The starting design was a 76-residue helical minibinder set against the β-strands of a bacterial DUF4160 domain-containing protein.

Target sequence: MVLGFNHNVRYRDEIFHVQTEDSGIDHPHFITLLFKGGVILCSKKTSYADILKTENLHAVVEELMKEQHKEMMRRLKSGEFDDRAFPSGKTL

Starting binder: SREREFMREVRKIRRNVLRAARGIPEDEVDVAFLYYRQQLINLARRLGFPDELGEKYFRMIKAEALAILAAKRAAQ

Folding the sequences together gives this model.
Amino acid sequence: MVLGFNHNVRYRDEIFHVQTEDSGIDHPHFITLLFKGGVILCSKKTSYADILKTENLHAVVEELMKEQHKEMMRRLKSGEFDDRAFPSGKTL
Amino acid sequence: SREREFMREVRKIRRNVLRAARGIPEDEVDVAFLYYRQQLINLARRLGFPDELGEKYFRMIKAEALAILAAKRAAQ
Repeated sequence: MVLGFNHNVRYRDEIFHVQTEDSGIDHPHFITLLFKGGVILCSKKTSYADILKTENLHAVVEELMKEQHKEMMRRLKSGEFDDRAFPSGKTL
Repeated sequence: SREREFMREVRKIRRNVLRAARGIPEDEVDVAFLYYRQQLINLARRLGFPDELGEKYFRMIKAEALAILAAKRAAQ
């Protein structure tokens, strides 16, 4: 089991939270969640069942988790979730 | 009072936990539980209560969420 990652992220004067956790070898996947305030905006699950026999599995899974975690932060900052995160009566 | 504020915020967190249990797959809810548990502990601390109070309300809310997940499994 790889230790997870979590960060509070400021975007457009709001605080978001990104959390990535490994489910362990018995359920070989890791999951990333994006929160605003306590509402889940997005999730991403990636299986690593295909690489269980890989040498240095722990290090490989850790790098994949870091990439997914960073990608979720990039998706947030690109504005992908703006409609749900910043609802208004006036849209661009 | 701080007790009323605590319960007001607990109800908000509970609403979000139960929404997650209804709306996302169970393995994703397990990850969300880690976040919501910490939210309840931090709430207790902010209002001057022991961490154990936040933990207590998390356990109660988690039990409700698990019942929702069990009902979803039975309906599938």

Nothing was measured at the bench: all structures and outcomes here were computed predictions.

The binder's second helix made most of the interface. Its Asp27 formed a salt bridge with target Lys45, its Glu28 hydrogen-bonded to target Ser43, and its Val31 and Leu34 lay against the strands. Further along, binder Ala32, Tyr35 and Tyr36 gathered around target Phe35, while Asn16, from the binder's first helix, rested on the target's loop at Gly38.

## Variant 1

R19L, E28V and Y36F removed polar groups from the binder. Arg19 had grazed target Val39, Glu28 had met target Ile31 and Ser43, and Tyr36 had leaned on target Phe35 while hydrogen-bonding to the Gly38 backbone. The predicted effect on binding was strongly unfavorable. No reliable pose emerged; lost hydrogen bonds were a plausible cause.

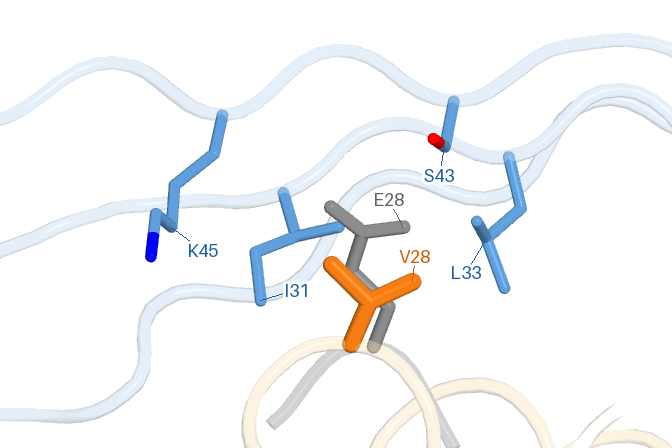
E28V near target Ile31, Ser43 and Lys45, with the old side chain gray, the new one orange and target residues blue. The close-ups each come from a single predicted structure, whose polar contacts are dashed; the text follows the consensus of the predictions, so the two can differ.

## Variant 2

N16L, E28M and A32Y replaced binder residues lying on target Gly38, Ile31 and Phe35, respectively. Against the parent, this variant lost heavily on predicted affinity. Its placement was uncertain. Methionine would poorly replace the bond to target Ser43, and tyrosine may have overfilled alanine's space.

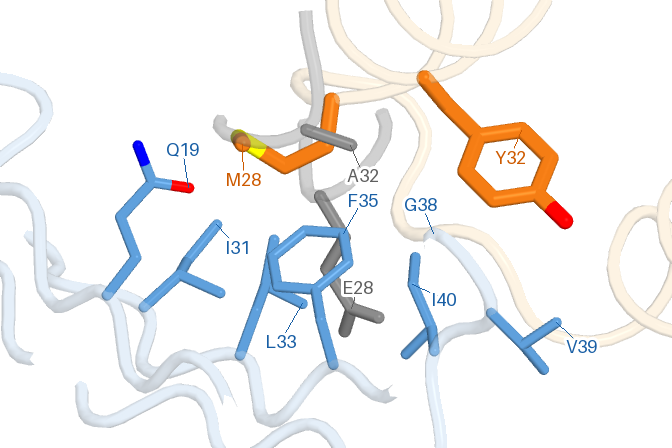
E28M and A32Y beside target Ile31, Leu33 and Phe35.

## Variant 3

E28P and Y36P replaced the binder's hydrogen-bond partners for target Ser43 and Gly38, and Q39R changed a glutamine that skimmed that glycine. The mutations sharply decreased modelled affinity. No pose could be trusted, perhaps because proline, lacking an amide hydrogen, disturbed the second helix.

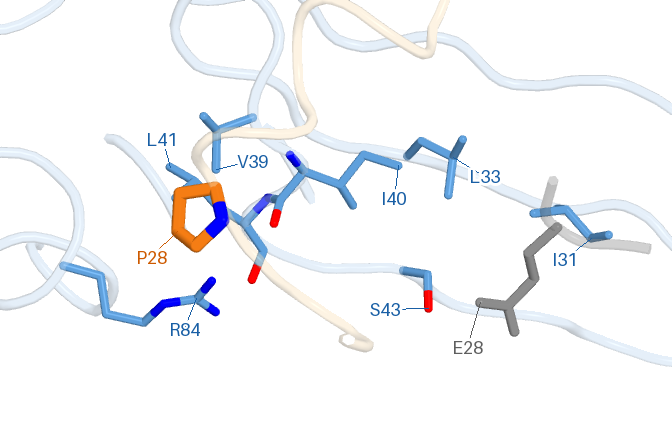
E28P laid onto the parent's pose, near target Ile31, Ile40 and Ser43.

## Variant 4

E28D shortened the binder acid that reached target Ser43, while Y35E and Y36P removed the rings lying against target His17, Phe35 and Gly38. This variant was expected to bind far worse. It found no dependable position; although the charge at 28 survived, reach, aromatic packing and helix geometry could all have suffered.

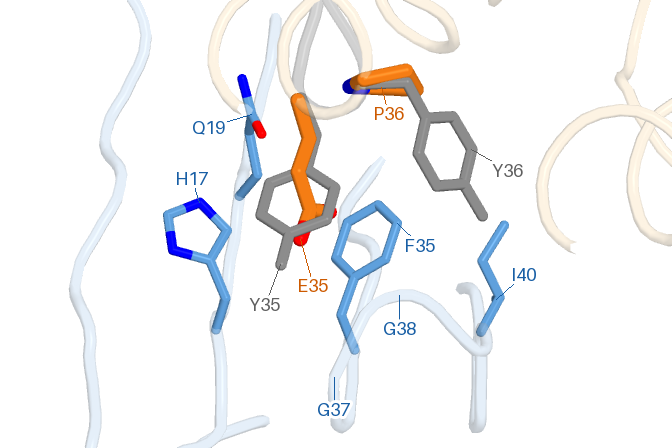
Y35E and Y36P overlaid on the parent's pose, with target His17, Phe35 and Gly38.

## Variant 5

V31F, A32I and Y35T reshaped the middle of the binding helix. Val31 had nestled against target Glu21, Ile31 and Leu33, and Ala32 and Tyr35 against target Phe35. The computed effect was very unfavorable for binding. The pose was unresolved, possibly because two close-fitting side chains grew while a broad ring disappeared.

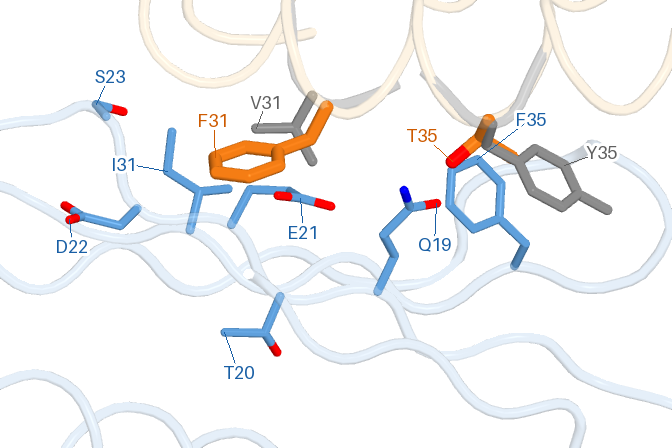
V31F and Y35T on the parent's pose, facing target Glu21, Ile31 and Phe35.

## Variant 6

D27W, V31R and Y35V replaced the binder's partners for target Lys45, Leu33 and Phe35, respectively. The variant fell far behind the parent in predicted affinity. It could not be placed reliably. Tryptophan could not keep the salt bridge, and arginine probably suited valine's largely nonpolar site poorly.

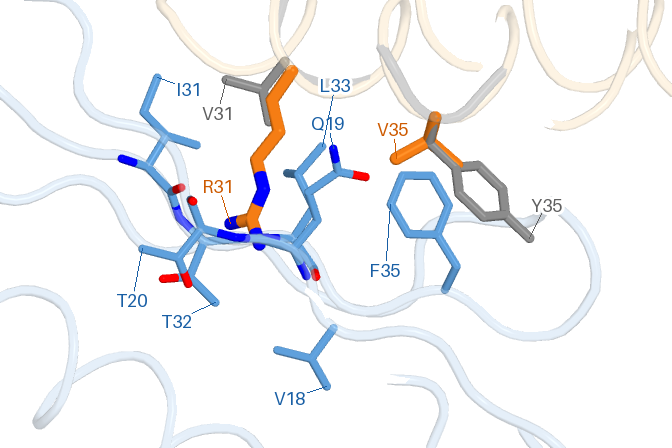
V31R and Y35V on the parent's pose, near target Ile31, Leu33 and Phe35.

## Variant 7

E28Y, V31N and Y35N altered a stripe of the binder running from target Ser43 across Ile31 and Leu33 to Phe35. Together they greatly reduced computed affinity. No convincing complex resulted; small, polar asparagines were presumably poor cover for this hydrophobic surface.

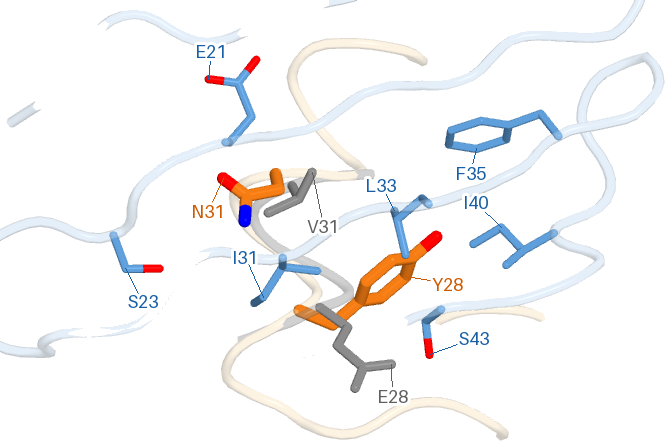
E28Y and V31N superimposed on the parent's pose, with target Ile31, Leu33 and Ser43.

## Variant 8

D27S removed the binder aspartate that touched target Ile31 and paired with Lys45; D30S and K72R changed positions without lasting target contacts. Binding was predicted to be worse. The binder still docked, but its Ser27 only brushed target His29, Ile31 and Lys45. The missing salt bridge was the likeliest explanation, though it was not tested alone.

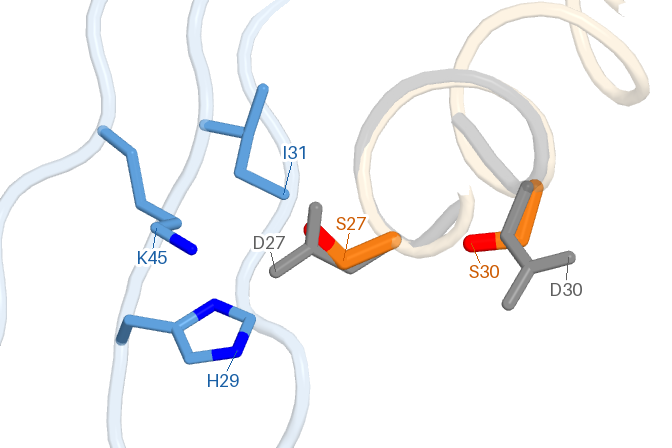
D27S and D30S with target His29, Ile31 and Lys45.

## Variant 9

N16L, R19G and D27T changed binder residues that had rested on target Gly38, grazed Val39 and paired with Lys45, respectively. The modelled effect on binding was severely unfavorable. The docking became uncertain. Besides the loss of the charge pair, glycine may have loosened the first helix.

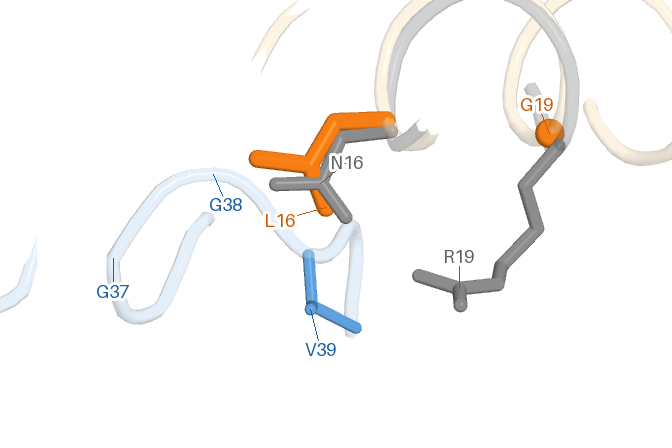
N16L and R19G on the parent's pose, beside target Gly37, Gly38 and Val39.

## Variant 10

N16I and Y36S replaced the binder residues flanking target Gly38, and E28V removed the partner of target Ser43. Against the parent, the variant lost by a wide margin on expected affinity. Its pose was doubtful. Valine offered no side-chain hydrogen bond, and serine was probably too short to stand in for tyrosine.

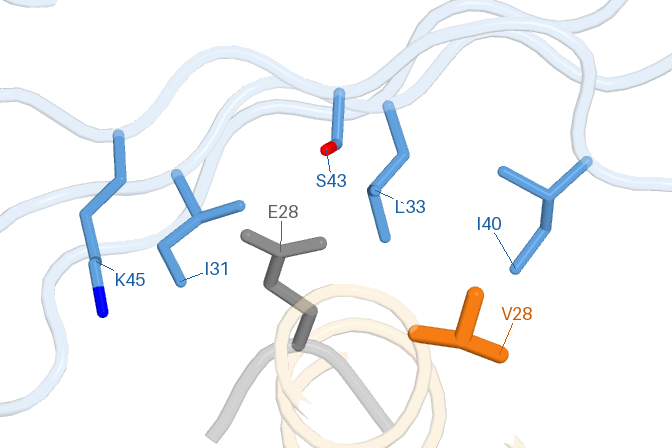
E28V among target Ile31, Leu33, Ile40 and Ser43.

## Variant 11

I24F and P25S changed the loop before the binding helix, and Y57E changed the third helix. Binder Ile24 had only skimmed target Ile40; the others had made no persistent contact. The mutations greatly increased predicted affinity, and this variant became the parent.

Binder Phe24 now lay against target Ile40 and Ser43, while binder Ser25 and Glu57 had no steady partners. Nearby, binder Glu28 added packing against target Ser43, and binder Asp27 lost its packing on target Ile31. The larger ring plausibly filled space at the interface edge, although removing proline may also have let the loop adjust.

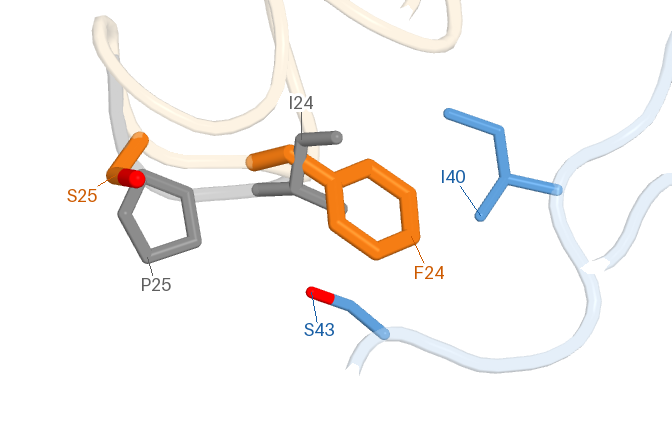
I24F and P25S with target Ile40 and Ser43.

## Variant 12

In the new parent, N16T changed a contact with target Gly38, while E28L and Y36F removed groups suited to the hydrogen bonds with target Ser43 and Gly38. The binder was then expected to bind much worse. No secure pose remained, again suggesting that nonpolar replacements could not make up for those bonds.

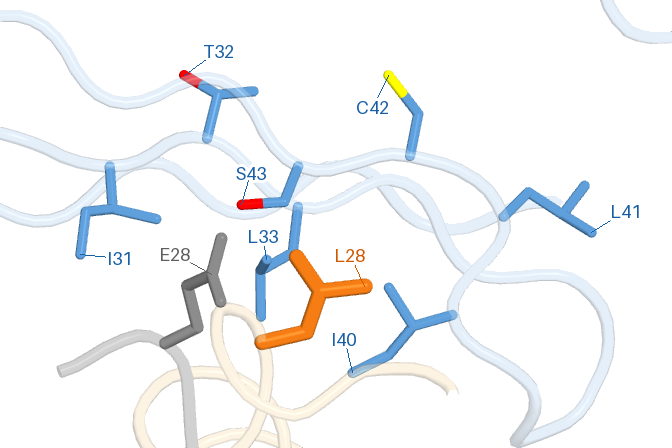
E28L laid onto the parent's pose, near target Ile31, Ile40 and Ser43.

## Variant 13

E9Q, Q39E and P50S lay outside the main interface: binder Gln39 had just brushed target Gly37, and Glu9 and Pro50 had no regular target partners. The predicted effect was favorable for binding, and all three were carried forward. None of the new residues touched the target steadily, though binder Tyr35 gained packing against target Gly38. The contacts did not clearly explain the improvement.

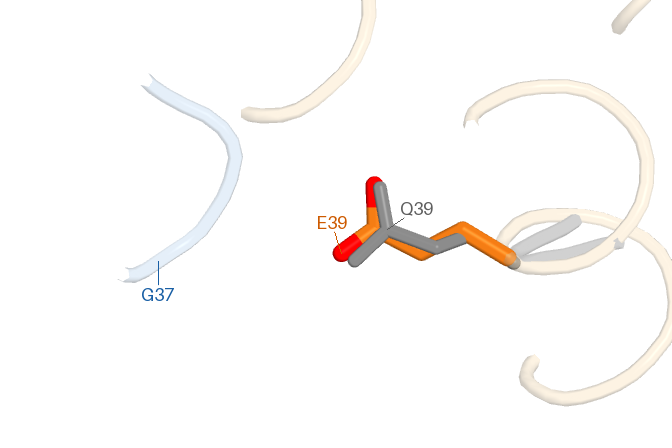
Q39E shown with target Gly37.

## Variant 14

N16W, V31Y and Y35K came next. In this parent, binder Asn16 hydrogen-bonded to the target's Gly37 backbone, Val31 sat on target Glu21, Ile31 and Leu33, and Tyr35 covered target His17, Phe35 and Gly38. The variant trailed the parent badly in modelled affinity. It lacked a credible pose; the new rings may have crowded the interface, and lysine had no flat face to offer.

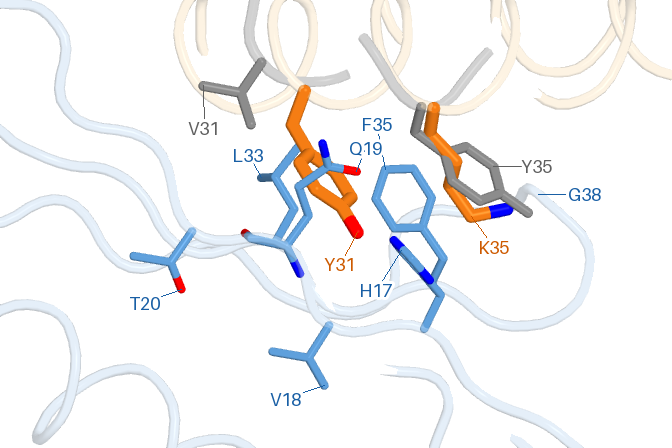
Y35K and V31Y on the parent's pose, with target His17, Leu33 and Phe35.

## Variant 15

F24L, E28P and L34V replaced binder residues resting on target Ile40, Ser43 and Glu21, respectively. These changes steeply decreased computed affinity. With no trustworthy pose, the cause stayed open: smaller side chains might have left gaps, and proline could not reproduce glutamate's hydrogen bond.

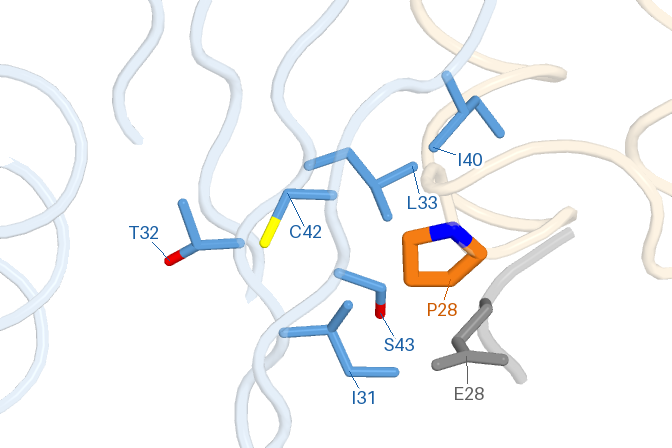
E28P overlaid on the parent's pose, beside target Ile31, Ile40 and Ser43.

## Variant 16

N16H, S25Y and Y35A changed the binder asparagine bonded to target Gly37, a serine now grazing target Lys45, and the tyrosine over target His17 and Phe35. Binding was predicted to be far worse. The binder had no well-defined position, and trimming the tyrosine to a methyl group was one likely reason.

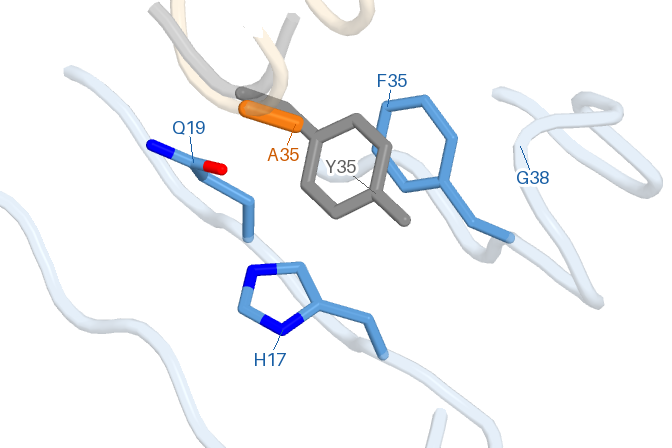
Y35A on the parent's pose, facing target His17, Phe35 and Gly38.

## Variant 17

S25E, L40F and E57F replaced the binder serine at the fringe of target Lys45 and two residues without sustained target contacts. The computed effect was unfavorable for binding. None of the new side chains engaged the target consistently, so binder Glu25 gained no lasting salt bridge. The contacts left the decline unexplained.

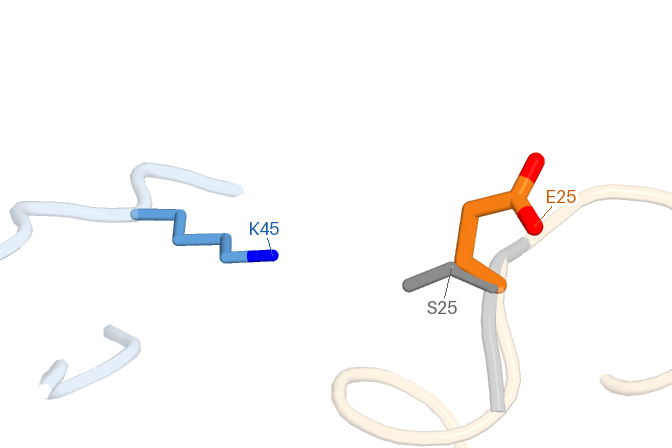
S25E shown with target Lys45.

## The best design and what the target favored

Variant 13 was the best overall, with predicted binding far better than the start. It carried E9Q, I24F, P25S, Q39E, P50S and Y57E, and its interface was modelled with confidence.

Final binder: SREREFMRQVRKIRRNVLRAARGFSEDEVDVAFLYYRQELINLARRLGFSDELGEKEFRMIKAEALAILAAKRAAQ

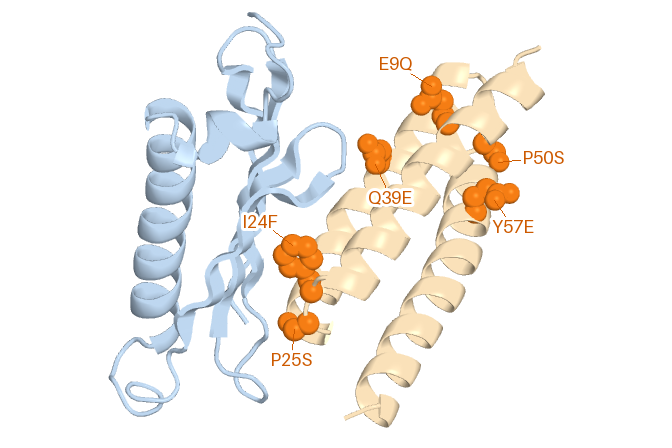
The final complex, with the target pale blue, the binder pale orange and side chains that differ from the start as orange spheres.

The predictions favored a helix covering target Ile31, Leu33 and Phe35, with compact nonpolar side chains at binder positions 31 and 32, tyrosines at 35 and 36, and Leu34 against target Glu21. Polar contacts framed this patch: binder Asp27 with target Lys45 and His29, binder Glu28 with target Ser43, and binder Asn16 and Tyr36 with the target backbone at Gly37 and Gly38. The largest gain came with an aromatic ring at binder position 24, over target Ile40 and Ser43.

Because mutations always came in threes, each residue's importance remained an inference. Within that limit, the predictions favored preserving the core and extending its edge, while avoiding proline in the binding helix, bulk at binder positions 31 and 32, loss of the tyrosine rings, and nonpolar substitutes for the hydrogen-bonding residues.